# Reading a Heavy and Light Chain Against a Phage Protein

Our target is a phage protein, or perhaps one domain of it, and our binder is an antibody Fv, a heavy and a light variable domain. Every structure here is modelled, and every verdict on binding comes from computed interface scores, not from an experiment.

The target sequence: MQLTIKNKDLNTLYRVLDKIKITNMRANRGRAKLLAKVVDKINEYAKDETDLIDMYAAKDKDDKFVIDEHKNIKLADPAKLDELNDLLNELADEEIVIKGGEYSKRFIDFLNFLEECEDEFTSSEIILIDNILEQFEESKKGE

The starting binder, heavy then light: VH: EVQLVQSGAEVKKPGASVKVSCKASGFDFNFLFAHWVRQRPGQGLEWIGWIMIQVDLEMFDPKFQGKARITVDASISTAYLELSRLRSDDTAVYYCSRFELDYWGQGTLVTVSS VL: AVVMTQTPLSLPVTLGQPASISCKSSQSHIFSSWGGQLNWFQQRPGQSPKRLIYLASDRDSGVPDRFSGSGSGTDFTLKISRVEAEDLGVYYCWQGPGPSNTFGQGTKLEIK

Co-folded model of the target and the binder:
Amino acid sequence: MQLTIKNKDLNTLYRVLDKIKITNMRANRGRAKLLAKVVDKINEYAKDETDLIDMYAAKDKDDKFVIDEHKNIKLADPAKLDELNDLLNELADEEIVIKGGEYSKRFIDFLNFLEECEDEFTSSEIILIDNILEQFEESKKGE
Amino acid sequence: EVQLVQSGAEVKKPGASVKVSCKASGFDFNFLFAHWVRQRPGQGLEWIGWIMIQVDLEMFDPKFQGKARITVDASISTAYLELSRLRSDDTAVYYCSRFELDYWGQGTLVTVSS
Amino acid sequence: AVVMTQTPLSLPVTLGQPASISCKSSQSHIFSSWGGQLNWFQQRPGQSPKRLIYLASDRDSGVPDRFSGSGSGTDFTLKISRVEAEDLGVYYCWQGPGPSNTFGQGTKLEIK
Repeated sequence: MQLTIKNKDLNTLYRVLDKIKITNMRANRGRAKLLAKVVDKINEYAKDETDLIDMYAAKDKDDKFVIDEHKNIKLADPAKLDELNDLLNELADEEIVIKGGEYSKRFIDFLNFLEECEDEFTSSEIILIDNILEQFEESKKGE
Repeated sequence: EVQLVQSGAEVKKPGASVKVSCKASGFDFNFLFAHWVRQRPGQGLEWIGWIMIQVDLEMFDPKFQGKARITVDASISTAYLELSRLRSDDTAVYYCSRFELDYWGQGTLVTVSS
Repeated sequence: AVVMTQTPLSLPVTLGQPASISCKSSQSHIFSSWGGQLNWFQQRPGQSPKRLIYLASDRDSGVPDRFSGSGSGTDFTLKISRVEAEDLGVYYCWQGPGPSNTFGQGTKLEIK
């Protein structure tokens, strides 16, 4: 079992997994294992994002980012703002893969719970959940 | 459950330093932002700064640059705010928070008086 | 500096009536890759702030549906459809986390 998620959607997925309360032990273990992998992917995204910003950011004598009078990160070359924003947007839109591996059974237990879940979700959360459940349905067809 | 528990109230003289702690539980400490926010008596909320824990990247509001430091001890899931050269107008309640400020500590009163 | 301007700063209300609070940002930063957007917070007397709304319009868990957030770009609104006694306190908008991390001045919601 695997899920494809855009970097920019990882925070929303974290919020969904963090707020759901599950009493079924197998489904809750699936939630917890998926949450752990989401945290790993957020950390990778944060590092890649920071590396991009670091390539363009002005630095002080202590090698820290300089903040301008508008509370924005100051660029070493202001003419490169569009270049940096294009790279940041490209990174945000990159798809990453979360594989169940040895936890694939537990991911399936959680996803089965999620199909029947009656919790209240926001619009952004519902859109993400729908995408995940569509991927789950497609994976069932390949079985 | 998510919890942020701060150290107790402090009374300091002008010119001293203070270090406030914020211990986290119920979530993965190594992935989230840790924020510090203050509220002076009768005033609104002032964002001090954050640290992005996983990459040790910090940012401060310019008025706290050189006055505030944010540090983390990941082994005990604790963030710290250190303020130096305290003045009477640094008297405030200091809050820690995580992520997009979804969970807040109980606040730590720091009183600076002669 | 990004300035978050709230209006009004004091909002006298009658219980049971609607209330509306405006927040304007001096700059739009629509592509913050750090996930930052507009948030609304409530602070009751003597308590820590509590987040009500994130991503401009999404209610946090346990927040009554009489609270709604709207807006985009630089203009944002928090509405309370029917004010209750427990809603009295101070409301803050905030933009962040990201390159911009700024609170509004606060709006005190109090009995007329």

Residues are numbered straight along each chain as shown, not by an antibody scheme.

The target site is mostly a helical surface, with nonpolar residues such as V39, I42, A46, L84 and L88 set among charged ones such as R15, D18, K47 and E49. Beside it runs a loop carrying F65, H70, K71 and I73. At the start, heavy R98 pairs with target D18 and heavy E100 with target R15, while heavy F31 packs on Y14, V39 and I42. The light chain reaches I73 through W34 and T122 through D58.

Each mutant is compared with the parent, the best design so far.

## 1. Heavy F99L with light Y54H

Heavy F99, in CDR-H3, packs on target N11. Light Y54, a framework residue beside CDR-L2, packs on R15 and hydrogen-bonds to E125. One swap removes an aromatic ring, and the other trades a phenol for an imidazole.

The mutant is a poorer predicted binder, so the parent stays. The model gives no reliable placement, so there are no new contacts to read. Losing the ring at heavy 99 may cost packing, but the pair can't be separated.

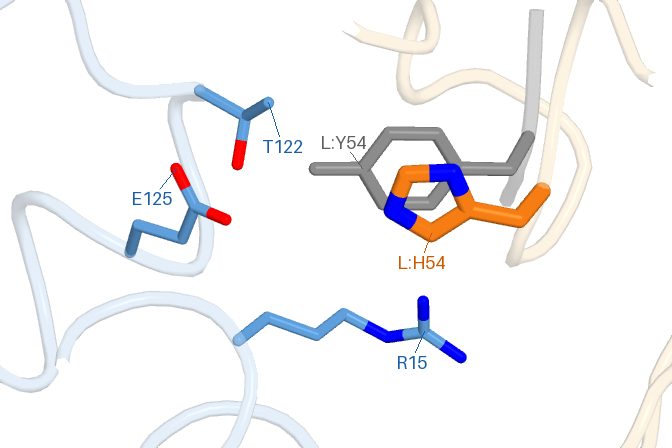
Close-up of light Y54H near target R15, T122 and E125, with the old side chain gray, the new one orange and the target's residues blue. Each close-up shows one of several predicted models, with close polar atoms joined by dashes; a bond that most other predictions lack is treated as absent in the text.

## 2. Light W34F

Light W34 sits in CDR-L1 and packs on target I73. This lone swap keeps an aromatic ring but a smaller one, without the indole NH.

The model predicts weaker binding, and the parent is kept. Again the mutant's pose is too uncertain to interpret. Phenylalanine's smaller surface is a plausible reason.

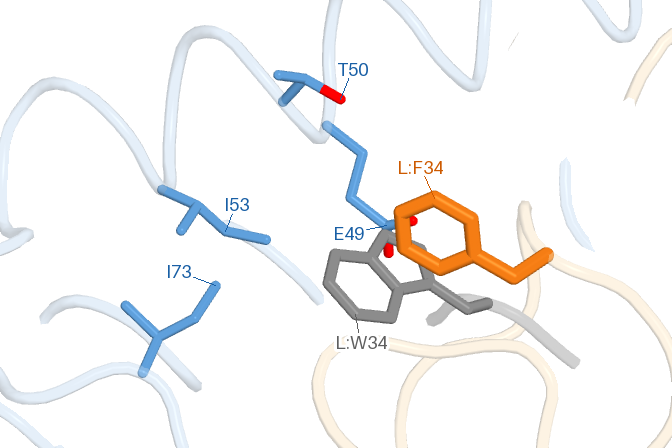
Close-up of light W34F near target E49, T50, I53 and I73.

## 3. Heavy L57R

Heavy L57, in CDR-H2, packs on target F65. The swap replaces a nonpolar side chain with a long, positively charged one.

The result is a large predicted gain, and this mutant becomes the parent. R57 now packs on T50 and forms a salt bridge with D54. Elsewhere, light F31 gains packing on L88, while light S33 loses its hydrogen bond to E49. The likely reason is charge: arginine can pair with an acid where leucine cannot.

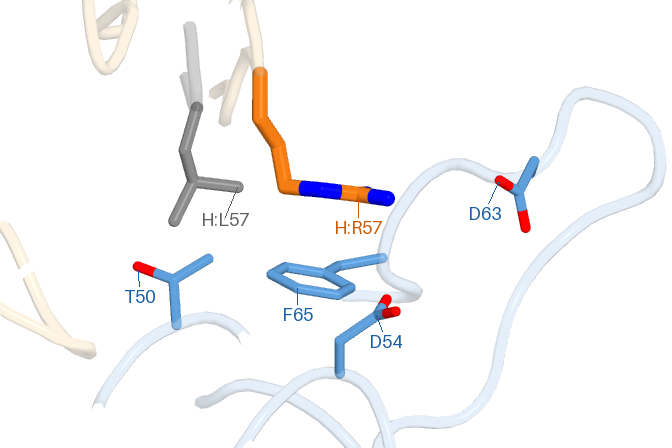
Close-up of heavy L57R near target T50, D54, D63 and F65.

## 4. Heavy R57H with light S33K

Now heavy R57, with its contacts to T50 and D54, becomes histidine. In the same mutant, light S33 of CDR-L1, which only grazes E49 and A92, becomes lysine.

This one is predicted to bind far more weakly, and the parent holds. No dependable pose comes out of the model. Histidine is shorter and mostly uncharged at neutral pH, so a weakened link to D54 is a fair guess, though the lysine could share the blame.

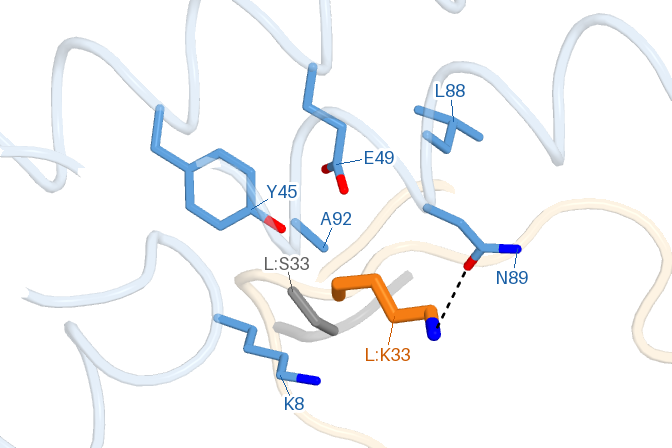
Close-up of light S33K near target K8, Y45, E49, L88, N89 and A92.

## 5. Light H29L

Light H29 is in CDR-L1 and has no steady contact with the target. The swap makes it nonpolar, and nothing else changes.

The predicted loss is large, and the parent remains. L29 makes no steady contact either, but its neighbors rearrange. Light A1 packs on H70, V2 on N72 and S33 on Y45, while V3 leaves K71 and F31 leaves L88. The contacts don't really explain so big a drop.

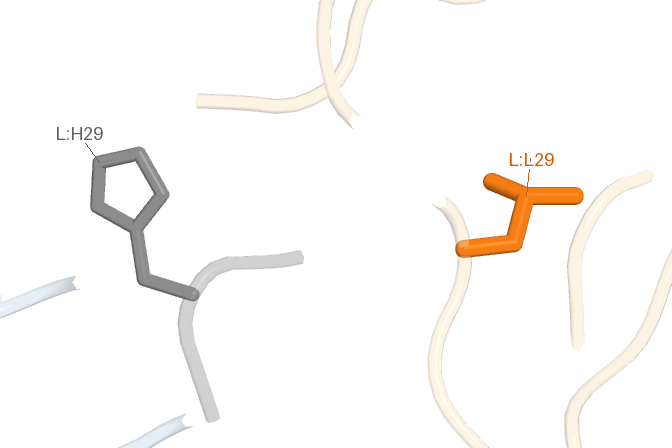
Close-up of light H29L, the old binder laid onto the new pose, with no target residue close enough to be drawn.

## 6. Light Y54F, L55Y, D58Y and P99S

Four light-chain swaps arrive together. Y54 packs on target R15, and L55 just brushes it. D58, in CDR-L2, packs on T122, and P99, in CDR-L3, packs on I73.

Taken together, they make a much poorer predicted binder, so nothing is carried forward. The modelled interface is not trustworthy enough to list new contacts. Replacing the small, charged D58 with a bulky tyrosine may disturb the fit, but no single swap can be singled out.

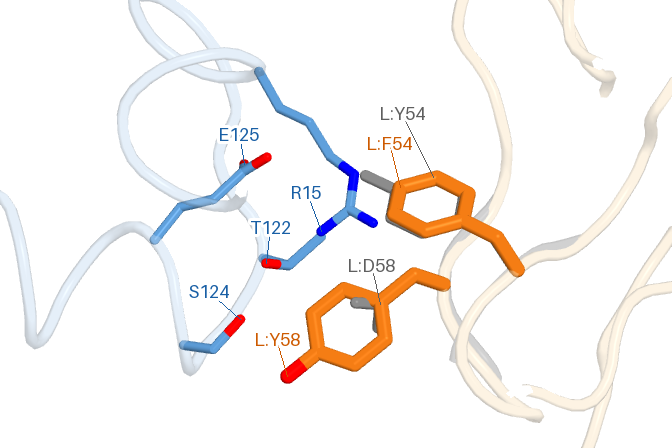
Close-up of light D58Y and Y54F, the mutant laid onto the earlier design's pose, near target R15, T122, S124 and E125.

## 7. Heavy M52V with light I30T, F31E and S100T

Heavy M52, in CDR-H2, packs on target A46 and T50. Light F31 packs on L88, its neighbor I30 lightly touches I73, L81 and N85, and S100 in CDR-L3 skims K71 and N72. All four change.

The mutant is predicted to bind more weakly than the parent, which stays in place. Yet there are new contacts: light E31 forms a salt bridge with R15, T100 packs on N72, S33 hydrogen-bonds to E49, W34 packs on I73, and heavy R57 hydrogen-bonds to the backbone of D63. Against that, V52 only grazes T50, T30 has no steady contact, and light V3 leaves H70. Perhaps the lost nonpolar surface outweighs the new salt bridge.

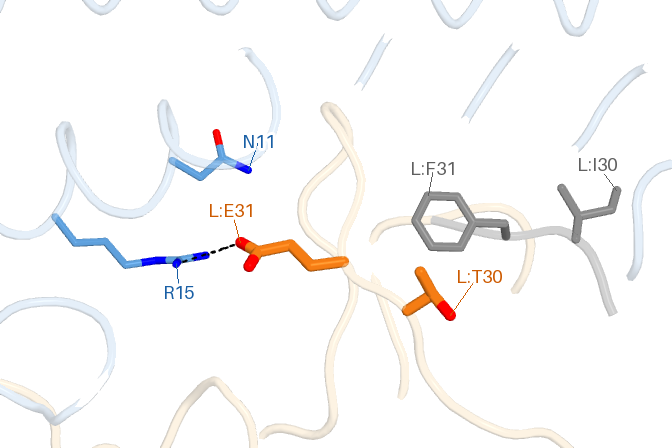
Close-up of light F31E and I30T, the old binder laid onto the new pose, near target N11 and R15.

## 8. Heavy D28F with light H29Y, I30Y and W34L

Heavy D28, in CDR-H1, barely meets target V39. Light H29 has no steady contact, I30 lightly touches I73, L81 and N85, and W34 packs on E49 and hydrogen-bonds to it. The swaps add three aromatic rings and remove one.

Here the predicted loss is large, and the parent survives. The whole pose shifts. Light Y29 packs on N85 and L88, but Y30 and L34 make only glancing contacts, and F28 makes none that last. Heavy L32 gains V39, heavy Q54 gains a hydrogen bond to N43, and light S32 gains one to E49. Heavy F31 loses Y14 and I42, and light F31 loses L88. Leucine cannot replace tryptophan's hydrogen bond to E49, which may contribute.

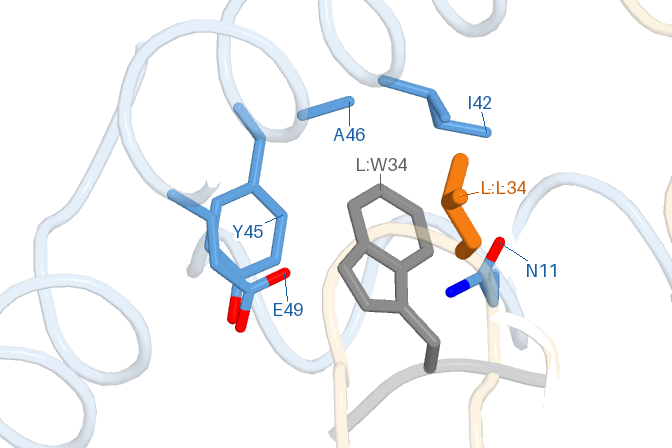
Close-up of light W34L near target N11, I42, Y45, A46 and E49.

## 9. Light G36S

Light G36 lies in CDR-L1, away from any steady target contact. Serine adds a small polar side chain.

The prediction hardly moves: this mutant is about as good a binder as the parent, and it is not carried forward. S36 finds no steady contact of its own, though heavy D28 now packs on V39. A small change away from the interface would be expected to matter little.

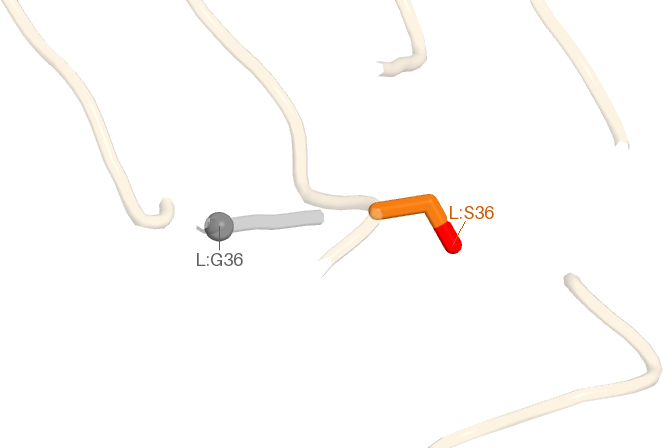
Close-up of light G36S, the old binder laid onto the new pose, with no target residue close enough to be drawn.

## 10. Heavy F31L with light Y54I, L55M and D60G

Heavy F31, in CDR-H1, packs on target Y14, V39 and I42. Light Y54 packs on R15, L55 barely meets it, and D60 has no steady contact. All four are swapped.

This mutant is a better predicted binder and becomes the parent. Oddly, heavy L31 has no steady contact, and neither do light M55 and G60. I54 still packs on R15. The listed contacts don't explain the gain, and the swaps can't be ranked against each other.

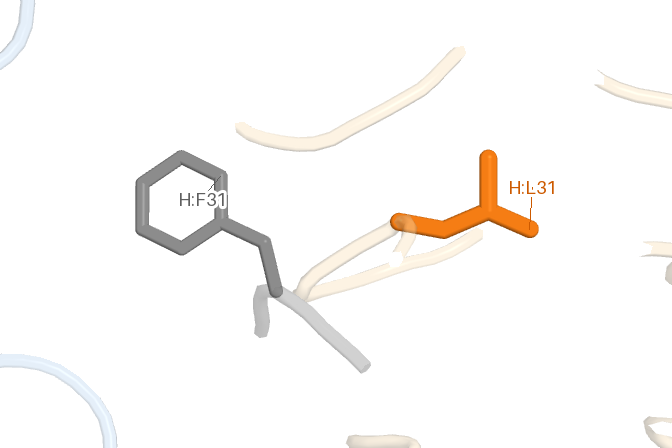
Close-up of heavy F31L, the old binder laid onto the new pose, with no target residue close enough to be drawn.

## 11. Heavy R57L with light F31S

Heavy R57 still packs on target T50 and pairs with D54. Light F31 now packs on I53, L81, L84 and L88. One swap removes a charge, and the other a large aromatic ring.

Predicted binding drops steeply, and the parent stands. L57 only brushes T50, and S31 touches nothing steadily. Light Q27 also loses H70, and I30 loses N72 and L81. Small, polar serine is a poor match for a nonpolar patch, though both swaps probably contribute.

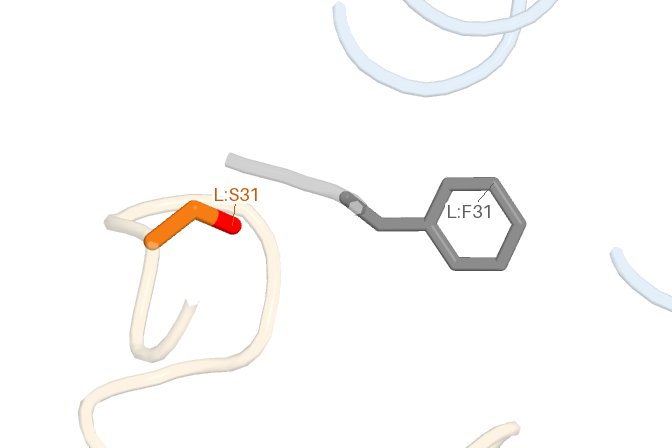
Close-up of light F31S, the old binder laid onto the new pose, with no target residue close enough to be drawn.

## 12. Heavy N30G

Heavy N30, in CDR-H1, just reaches target N43. Glycine removes the side chain altogether.

The model sees no real difference in binding, so the parent is retained. G30 has no steady contact. Since N30 offered so little, losing it plausibly costs little.

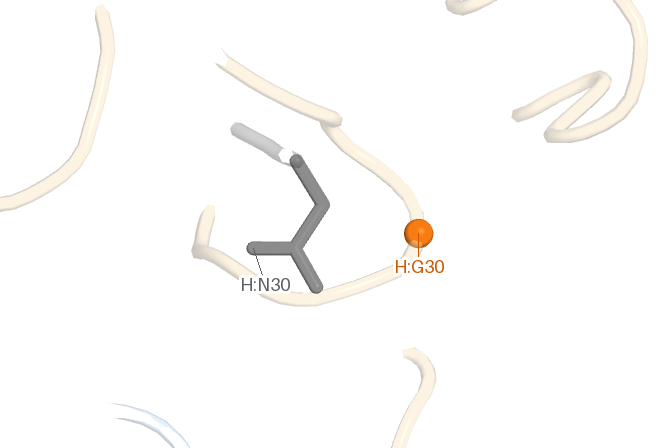
Close-up of heavy N30G, the old binder laid onto the new pose, with no target residue close enough to be drawn.

## 13. Heavy L31K with heavy V55I

Heavy L31 has no steady target contact. Heavy V55, in CDR-H2, packs on K47. The first swap brings in a positive charge, and the second a slightly larger nonpolar side chain.

A predicted gain follows, and this mutant becomes the parent. K31 packs on V39 and forms a salt bridge with D40, while I55 packs on N43, A46 and K47. Heavy R57 adds a hydrogen bond to T50, a salt bridge with D51 and packing on D54. Lysine's charge suits D40, but the two swaps share the credit.

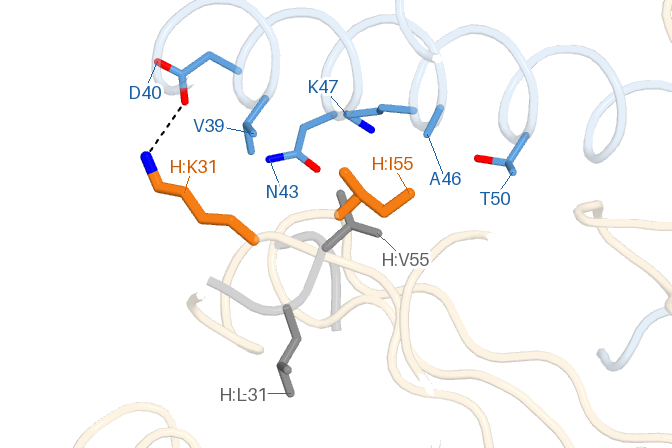
Close-up of heavy L31K and V55I, the old binder laid onto the new pose, near target V39, D40, N43, A46, K47 and T50.

## 14. Heavy F33Y with light D58L

Heavy F33, in CDR-H1, packs on target A46. Light D58 packs on T122 and hydrogen-bonds to S124. Tyrosine adds a hydroxyl to the first, and leucine takes away the second's charge.

The mutant is a far poorer predicted binder, and the parent keeps its place. No believable pose emerges. Leucine cannot make the hydrogen bond to S124, but the added hydroxyl may matter too.

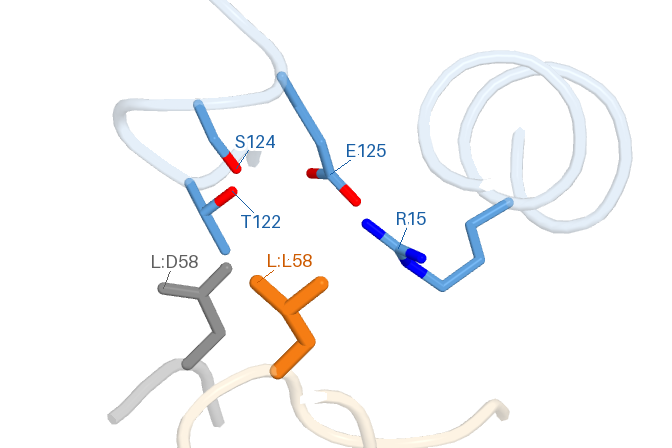
Close-up of light D58L near target R15, T122, S124 and E125.

## The best design

The best predicted binder is the mutant with heavy L31K and V55I, built on the earlier gains. It is predicted to be far better than the start, with a confidently modelled interface.

Its sequence, heavy then light: VH: EVQLVQSGAEVKKPGASVKVSCKASGFDFNKLFAHWVRQRPGQGLEWIGWIMIQIDREMFDPKFQGKARITVDASISTAYLELSRLRSDDTAVYYCSRFELDYWGQGTLVTVSS VL: AVVMTQTPLSLPVTLGQPASISCKSSQSHIFSSWGGQLNWFQQRPGQSPKRLIIMASDRGSGVPDRFSGSGSGTDFTLKISRVEAEDLGVYYCWQGPGPSNTFGQGTKLEIK

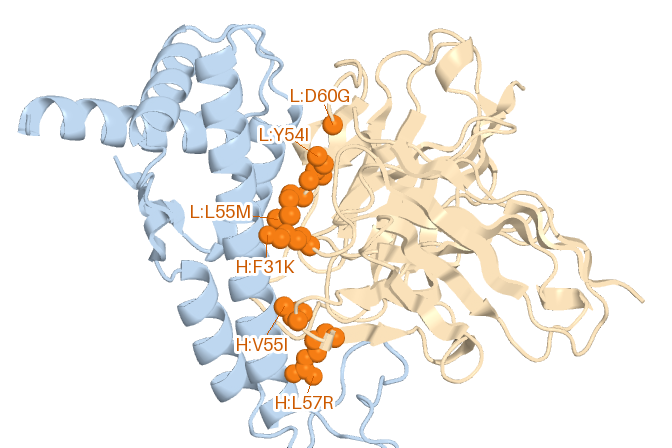
The whole final complex, target pale blue and binder pale orange, with side chains that differ from the start as orange spheres.

## What this target wants from a binder

The predictions favor positive charge on the heavy chain facing the target's acids. Position 57 is the clearest case: arginine beats leucine on its own, and it ends up engaging T50, D51 and D54. Lysine at heavy 31 meets D40, although its gain came alongside V55I. Heavy R98 and E100 pair with D18 and R15 in the final model, but neither was varied.

The light chain needs nonpolar bulk. F31 fills a patch formed by I53, L75, L81, L84 and L88, and both polar replacements came with losses, always in company. W34 is best kept, since even phenylalanine alone does worse.

Keep light H29 too, although the contacts don't say why. Heavy F33 and F99 and light D58 also look worth keeping, on evidence from combined swaps only. Light 54 is more forgiving: isoleucine sits in the best design. Heavy N30G and light G36S change little.

Avoid trading arginine 57 for a neutral or weakly charged side chain, or putting small or acidic residues into the light chain's nonpolar patch. One question stays open: heavy D102 lies close to target D18, like charge near like charge, and no mutant tests it.